# Fitting a nanobody to an acidic surface of a DUF2147 protein

The surface this nanobody covers, on a DUF2147 domain-containing protein from a Cytophagales bacterium, is crowded with glutamates and aspartates. They lie along strands and loops, interspersed with leucines and small polar residues, and a segment near the target's N-terminus completes the site.

Target: MKSLLIILGLTLIGQSALAQQTGSIEGKWRDNEKNAVVLIYKQDGKYYGKLVAADDPKKNAHIQQNTIIVLDAFEWEEDDEYCCGTLYQPEEDRRLDGSLELLDNNTLEVTGYWGWFSGSRDWTRIKD

Starting nanobody: QVQLVESGGGLVQAGGSLRLSCAASGSVHSIKTMGWYRQAPGKQREVVATSSRRGKTYYADSVKGRFTISRDNDKNTVDLQMNNLKPEDTADYYCRAGARISARGRGSYWGQGTQVTVSS

Predicted structure:
Amino acid sequence: MKSLLIILGLTLIGQSALAQQTGSIEGKWRDNEKNAVVLIYKQDGKYYGKLVAADDPKKNAHIQQNTIIVLDAFEWEEDDEYCCGTLYQPEEDRRLDGSLELLDNNTLEVTGYWGWFSGSRDWTRIKD
Amino acid sequence: QVQLVESGGGLVQAGGSLRLSCAASGSVHSIKTMGWYRQAPGKQREVVATSSRRGKTYYADSVKGRFTISRDNDKNTVDLQMNNLKPEDTADYYCRAGARISARGRGSYWGQGTQVTVSS
């Protein structure tokens, strides 16, 4: 009885969680697994990441000739978390639902989802 | 499903200290940010301090320099050391955990609250 009423009261108050965005995900990041550099930028209230460098000259030439978006339309959700965007993996030509978490000032966890499974990797900020 | 249990509240004289503790159980692997919030009578609930999984912290301006949040991911606890307490710190203090279930699925879990009263 008491626990049920507390749960219902919290749900009726709605999403009263007061999230604090404590840092920016904008800037250059190294995808450590792919050894590629992604520039994250904000456009129209959403976050995008484009490839700006890769680990071989042929890939770099392709990047100079084409815009390759690997993070598409992520939204700040709450705290240091981002949702609702698409991860694009160009070498696999694969698109996944994704989420992002800024773990500290220099570490971004990037998570892809496929069905009931997920996989994560860390990207490291590149300071200019 | 995540359950949060707070402890450590009570009555303290102004200038004193208290340490709040919050222990998480259940689906603890899904937990991301944890933090402490407070609500005084007649006021809106406000953030006090938060901690990411890797210890990135946020503090409300009103508590900076006086409060310290700390997190133990092995024990799934988040503590709030409150020093130099003032009467305006009097409130119900709530532990919160944010958890992610899927790309778009997120839970926000709250403890029952613990009362802190600071007498002048």
């Amino acid at each position: 009885m008491k626990s049920l009423l507390i749960i219902l009261g919290l749900t009726l108050i709605g999403q009263s969680a007061l999230a604090q965005q404590t840092g920016s995900i904008e800037g250059k990041w190294r995808d450590n697994e792919k050894n590629a550099v992604v520039l994250i930028y904000k456009q129209d209230g959403k976050y995008y990441g484009k490839l700006v460098a890769a680990d071989d000259p042929k890939k770099n030439a392709h990047i100079q000739q084409n815009t390759i978006i690997v993070l598409d339309a992520f939204e700040w959700e709450e705290d240091d978390e981002y949702c609702c965007g698409t991860l694009y993996q160009p070498e696999e030509d694969r698109r996944l639902d994704g989420s992002l978490e800024l773990l500290d000032n220099n570490t971004l966890e990037v998570t892809g989802y496929w069905g009931w499974f997920s996989g994560s990797r860390d990207w490291t900020r590149i300071k200019d | 499903q995540v359950q949060l249990v707070e402890s450590g509240g009570g009555l303290v004289q102004a200038g004193g200290s208290l340490r709040l503790s919050c222990a998480a159980s259940g689906s603890v692997h899904s937990i991301k940010t944890m933090g402490w919030y407070r609500q005084a009578p007649g006021k809106q609930r406000e953030v006090v301090a938060t901690s990411s999984r890797r210890g990135k912290t946020y503090y409300a301006d009103s508590v900076k320099g006086r409060f310290t949040i700390s997190r133990d991911n092995d024990k799934n606890t988040v503590d709030l050391q409150m020093n130099n307490l003032k009467p305006e710190d009097t409130a119900d203090y709530y532990c919160r955990a944010g958890a992610r279930i899927s790309a778009r699925g997120r839970g926000s879990y709250w403890g029952q609250g613990t009362q802190v009263t600071v007498s002048s």

Nothing here is measured in a lab: every structure is predicted, and every effect is judged from the computed interface. Residues are numbered sequentially along each chain, not by an antibody scheme. Each design makes substitutions in the baseline, the best nanobody so far, and is compared with it.

Design 1. K32R with Y58N scores far below the starting nanobody. Originally, Lys32 in CDR1 lies against target Glu81 and Glu101 and forms a salt bridge with Glu109, while Tyr58 in CDR2 rests on target Gln20 and Thr22. The variant cannot be placed reliably, so the bulkier charged group and the missing ring both remain suspects.

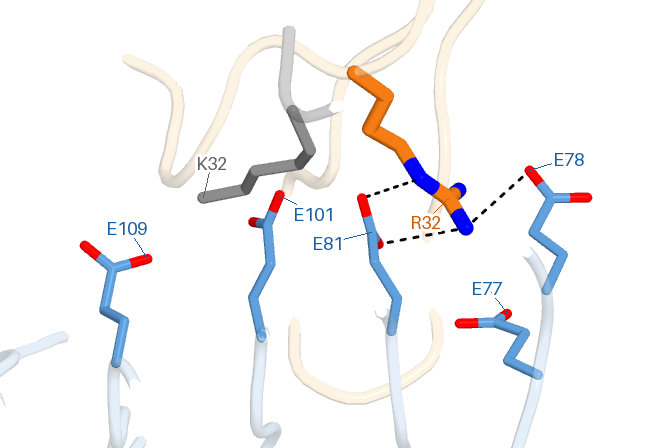
K32R beside target Glu81, Glu101 and Glu109, with the old side chain gray, the new one orange and target residues blue. Throughout, dashed lines are the polar contacts of just the one model drawn; the text goes by what most predictions agree on, which may be fewer bonds.

Design 2. K56L outperforms the baseline in silico and is carried forward. This CDR2 lysine hydrogen-bonds to target Asn105 and the backbone of Thr22. Leucine gives up both bonds, keeps contact with target Thr22 and Asp104, and also reaches Leu102. Nonpolar packing seems to be worth more here than the lysine's polar contacts.

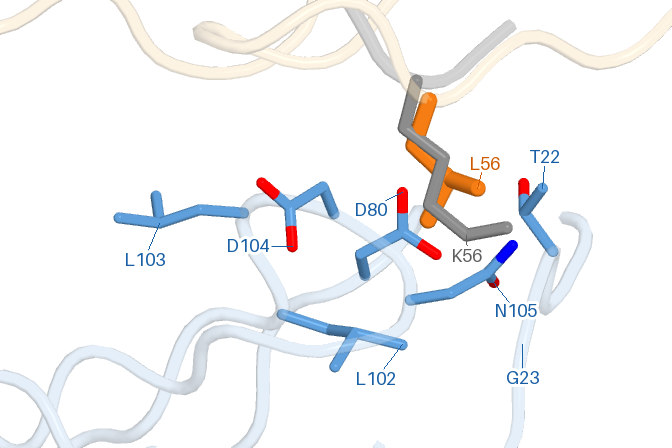
K56L among target Thr22, Leu102, Asp104 and Asn105.

Design 3. For K32S with S108T, the predicted effect is positive, and both join the baseline. Ser32 trades the lysine's salt bridges with target Glu101 and Glu109 for a hydrogen bond to Glu81. In CDR3, Thr108 grazes target Glu78, where serine has no steady partner, and binder Arg53 gains contact with target Leu103. A smaller residue at 32 may leave Arg53 more room, though neither substitution is tested alone.

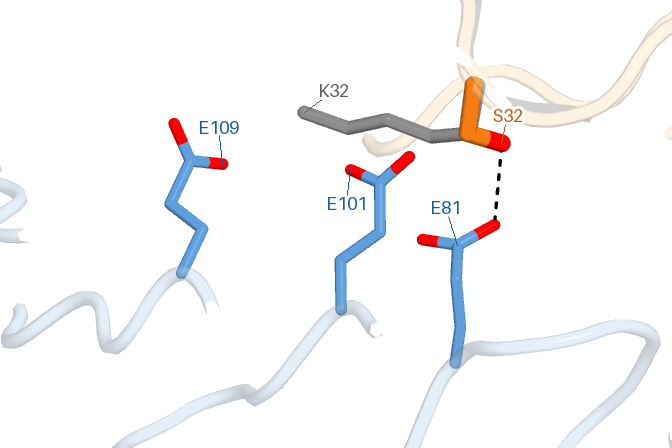
K32S with target Glu81, Glu101 and Glu109.

Design 4. V28I with R54L underperforms by a wide margin in silico. Position 28 in CDR1 has no steady contact either way. In CDR2, Leu54 keeps the arginine's backbone hydrogen bond to target Leu103 and its packing, but cannot replace the salt bridge to Asp122. Binder Trp110 also leaves target Leu18. The missing charge pair is a plausible cost in this baseline.

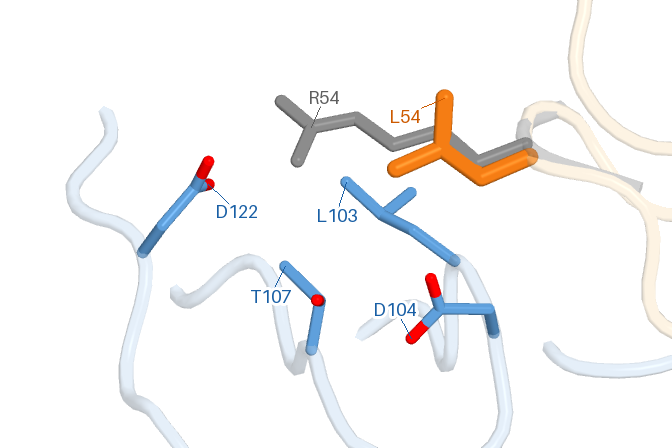
R54L near target Leu103, Asp104, Thr107 and Asp122.

Design 5. S52T with G105R scores far below the baseline. Ser52 in CDR2 hydrogen-bonds to the backbone of target Leu103, whereas Thr52 sits against Asp79. Arg105 in CDR3 only brushes target Glu77. The nanobody shifts, and its Arg54 also loses its backbone bond to Leu103, suggesting that CDR2 has slipped off an important anchor.

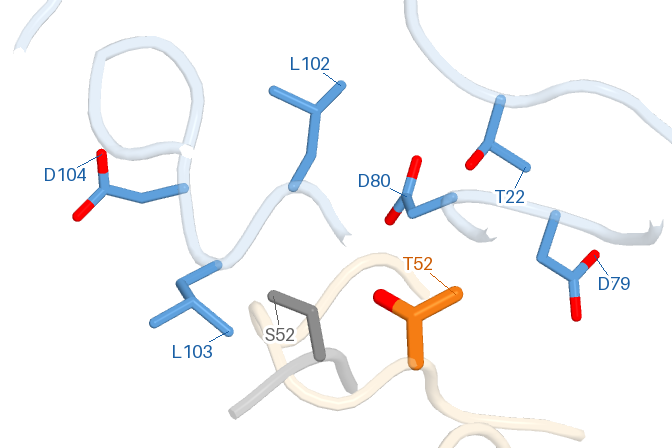
S52T with target Asp79, Asp80 and Leu103.

Design 6. The predicted effect of V28I, S30A and S52T together is strongly negative. Neither CDR1 position engages the target before or after. Thr52 again exchanges the bond to target Leu103 for contact with Asp79, and as the nanobody moves, its Val47 leaves target Gln20. The repeat casts suspicion on threonine in this setting without isolating it.

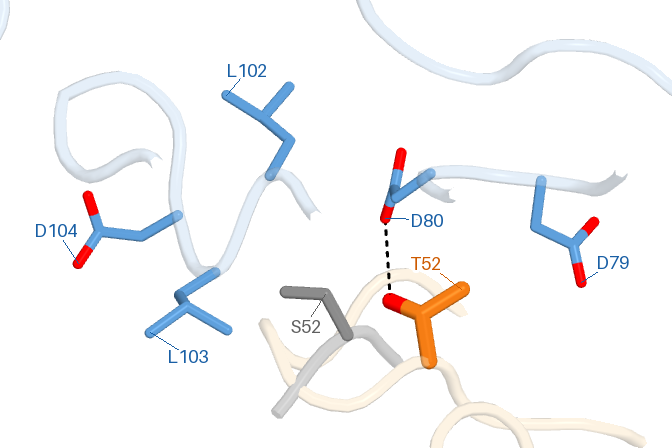
S52T beside target Asp79, Leu102 and Leu103.

Design 7. G105R alone scores far below the baseline. Neither glycine nor arginine holds a steady target contact, yet the nanobody shifts and its Ser52 and Arg54 both lose their hydrogen bonds to target Leu103. Glycine may allow a CDR3 shape that a large side chain disturbs. Extra positive charge does not automatically help against an acidic surface.

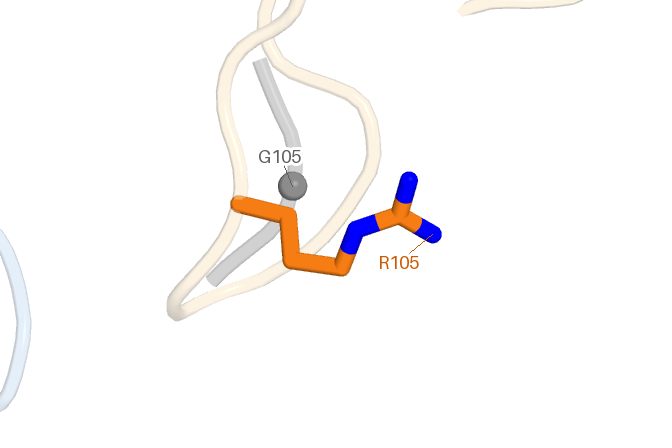
G105R, with no target residue close enough to draw.

Design 8. Pairing S52T with R54L has a large negative predicted effect. Thr52 only skims target Thr22, and Leu54 still lies against Leu103 and Asp104. Both hydrogen bonds to target Leu103 disappear, along with the Asp122 salt bridge. The disruption reaches CDR3, where Ala103 and Arg104 lose target Asp97 and Cys84, respectively.

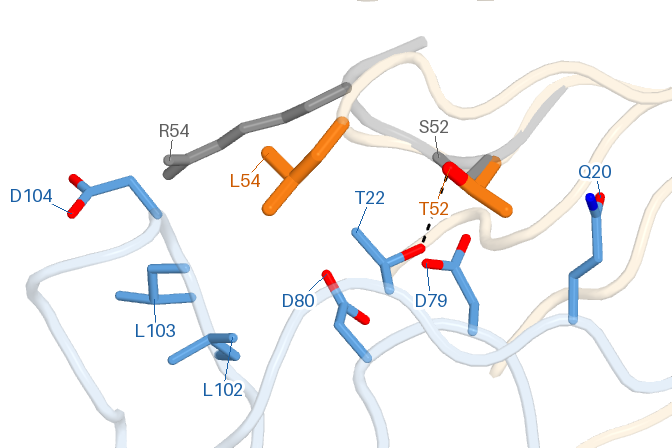
R54L and S52T near target Thr22, Leu103 and Asp104, with the old binder laid onto the new pose.

Design 9. G105R with G107A underperforms heavily in silico. Neither CDR3 glycine has a steady partner on the target, and the variant has no dependable pose, so contacts cannot explain the result. A loss of loop flexibility is one possibility.

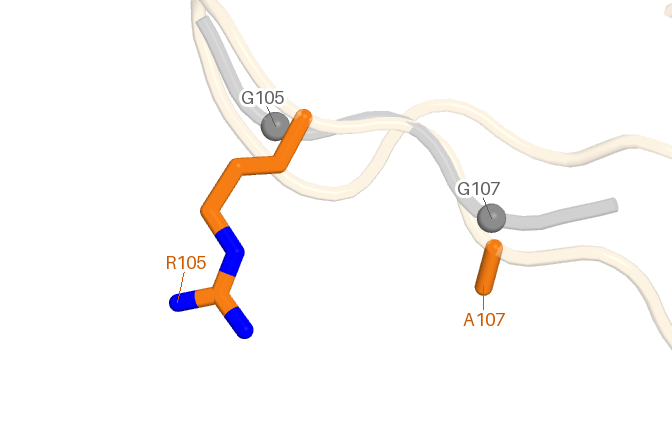
G105R and G107A, with no target residue within drawing range.

Design 10. Together, V28I, S52T and R54L score far below the baseline. Ile28 makes no steady contact, Thr52 settles against target Thr22 and Asp79, and Leu54 retains only its packing. As in design 8, the bonds to target Leu103 and Asp122 are gone. Binder Leu56 also loses target Leu102, consistent with a loosened CDR2.

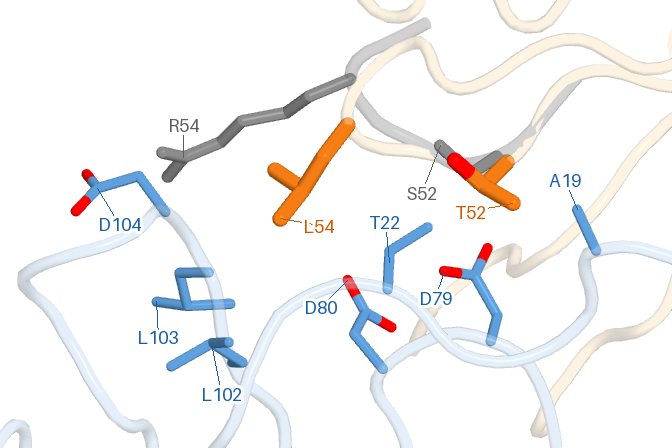
R54L and S52T near target Thr22, Asp79 and Leu103, with the old binder overlaid on the new pose.

Design 11. For Y58I, R104S and R106K, the predicted effect is strongly negative. In the baseline, binder Tyr58 covers target Gln20 and Thr22, binder Arg104 meets target Cys84, and binder Arg106 bridges to target Glu78, Asp79 and Glu81. Lysine keeps the charge but may not span that cluster as arginine's broad guanidinium group does. With no reliable pose, the three substitutions cannot be disentangled.

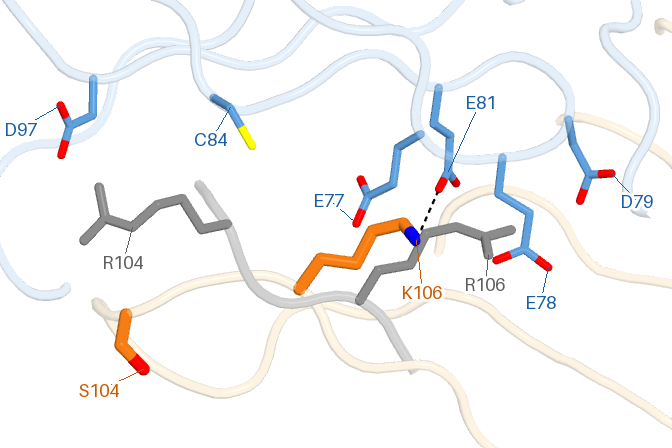
R106K and R104S with target Glu78, Asp79, Glu81 and Cys84.

Design 12. G55Y scores below the baseline. Like the glycine it replaces in CDR2, tyrosine makes only glancing contact with target Leu103. Binder Arg54 gains a salt bridge to target Asp104, while binder Val47 loses target Gln20. The ring apparently adds bulk without finding a surface to cover.

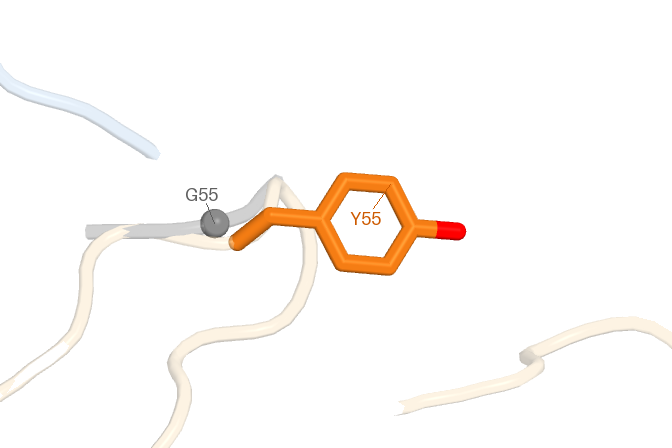
G55Y, with no target residue near enough to show.

Design 13. The combination of H29F, S52T and G107A outperforms the baseline in silico, and all three are kept. This time Thr52 preserves the hydrogen bond to target Leu103 and adds contact with Asp80, so threonine seems acceptable when that bond survives. Phe29 and Ala107, like their predecessors, have no steady target contact, though they might influence loop shape. Binder Leu56 moves from target Leu102 to Asn105. No single substitution can claim the gain.

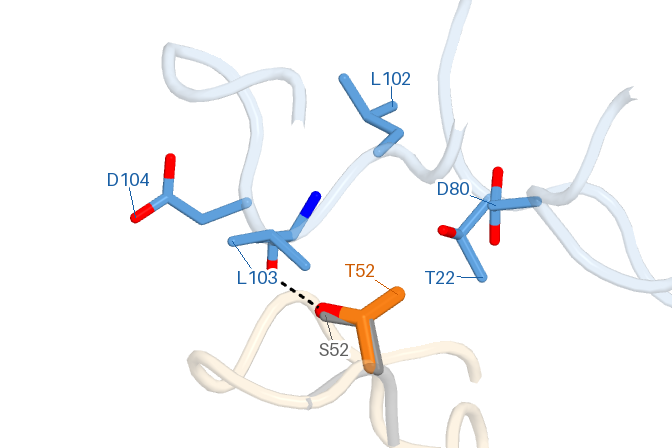
S52T among target Thr22, Asp80 and Leu103.

Design 14. S30A with R54L scores about level with the baseline and is not kept. Position 30 remains out of steady contact. In this baseline, binder Arg54 pairs with target Asp104 instead of Asp122. Leucine loses that bridge, but holds the backbone bond to target Leu103 and adds packing against Thr107, which may compensate.

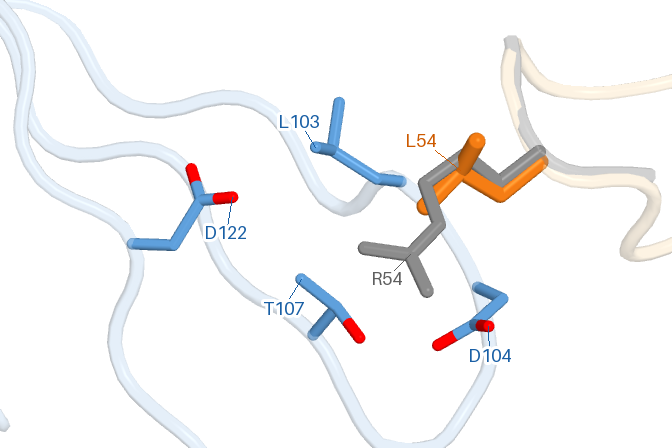
R54L beside target Leu103, Asp104 and Thr107.

Design 15. The predicted effect of V28I, S30A and R54L is roughly neutral, leaving the baseline unchanged. Leu54 makes the same contacts as in design 14, and neither CDR1 residue engages the target. The extra carbon at binder position 28 appears to matter little here.

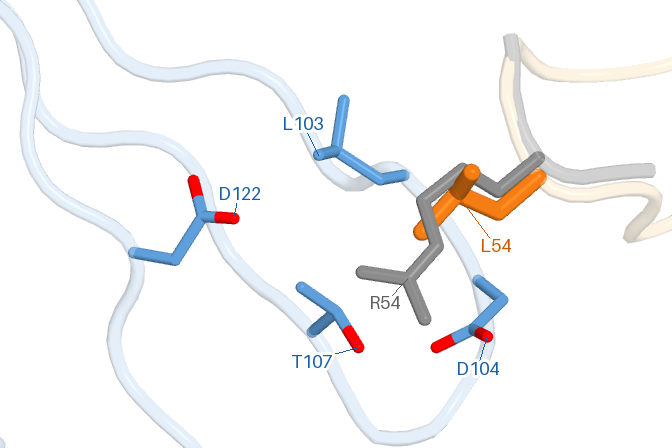
R54L with target Leu103, Asp104, Thr107 and Asp122.

Design 16. S32L, R54I and R100N together underperform sharply in silico. They remove the binder's Ser32 hydroxyl that bonds to target Glu81, the Arg54 charge that pairs with target Asp104, and the Arg100 charge in CDR3 that pairs with target Glu77 and Glu81. No trustworthy pose emerges, but stripping partners from these acids is a likely cause.

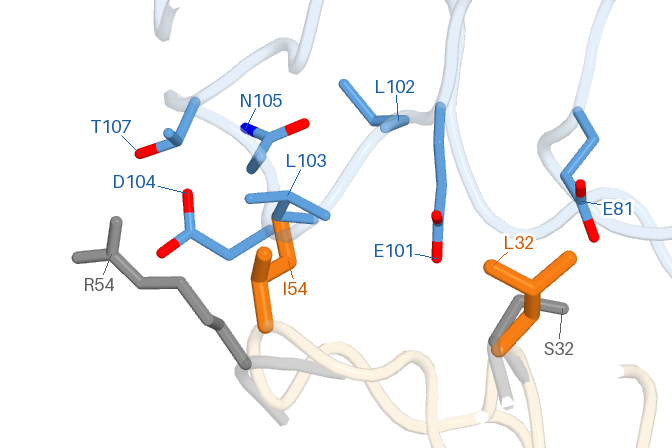
R54I and S32L near target Glu81, Leu103 and Asp104, with the variant laid onto the earlier design's pose.

Design 17. T52S, G55T and R100W score far below the baseline. Ser52 still bonds to target Leu103, and Thr55 only grazes Leu103 and Asp104. Trp100 lies against target Glu81 and Ser99 and hydrogen-bonds to Glu101, but forfeits the salt bridges to Glu77 and Glu81. Binder Arg54 also loses its backbone bond to target Leu103, and either loss could contribute.

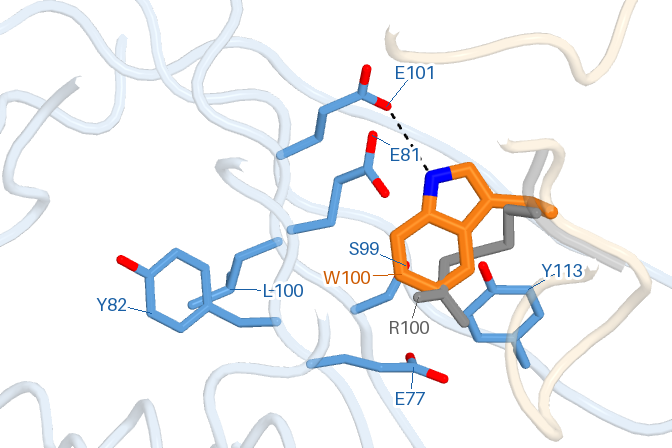
R100W among target Glu77, Glu81, Ser99 and Glu101.

Design 18. T52D with G105Q has a negative predicted effect. Asp52 loses the hydrogen bond to target Leu103 and puts a negative charge beside Asp80. Gln105, like the glycine, hardly reaches target Glu77. Repulsion and the lost bond offer a natural explanation, although replacing the glycine may also cost something.

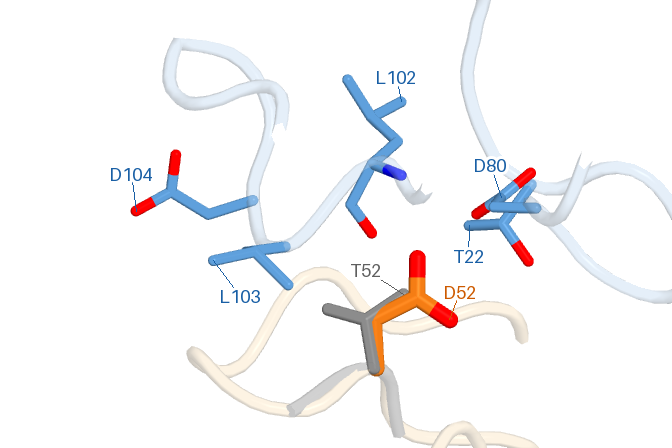
T52D next to target Asp80, Leu103 and Asp104.

The best nanobody overall is design 13, which carries H29F, K32S, S52T, K56L, G107A and S108T. It scores far above the start, and its interface is predicted with confidence.

Final nanobody: QVQLVESGGGLVQAGGSLRLSCAASGSVFSISTMGWYRQAPGKQREVVATSTRRGLTYYADSVKGRFTISRDNDKNTVDLQMNNLKPEDTADYYCRAGARISARGRATYWGQGTQVTVSS

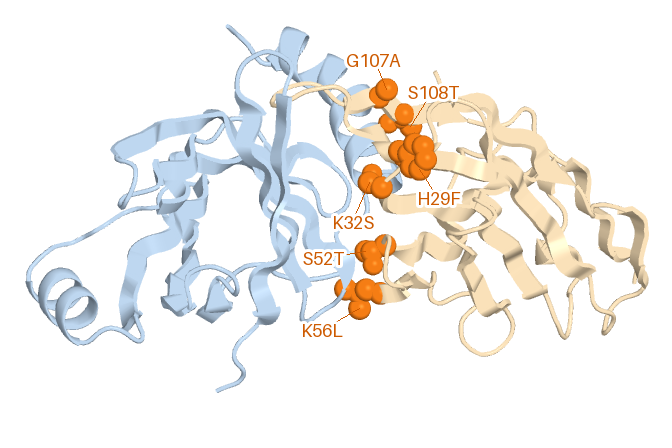
The whole final complex, with the target pale blue, the binder pale orange and side chains that differ from the start as orange spheres.

Against this target, the predictions favor arginines placed where they meet acids directly. Binder Arg96, Arg100 and Arg106 cover the target's cluster of Glu77, Glu78, Asp79 and Glu81, while binder Arg53 pairs with target Glu101 and Glu109. None is substituted alone, so their individual importance is inferred.

They also favor a CDR2 held to the backbone of target Leu103, through a small hydroxyl side chain at binder position 52 and the main chain at 54. Position 54 accepts arginine or, in the final background only, leucine. Elsewhere in the binder, leucine is preferred to lysine at 56, serine at 32 suits target Glu81, and Tyr37 and Tyr58 cover target Leu18 and Gln20.

The predictions argue against large side chains in place of binder Gly55 or Gly105, an acid at 52, and combinations that remove the CDR3 arginines or pull CDR2 off target Leu103. Because S52T and R54L fare differently in different company, a substitution is best judged by whether those anchoring contacts survive it.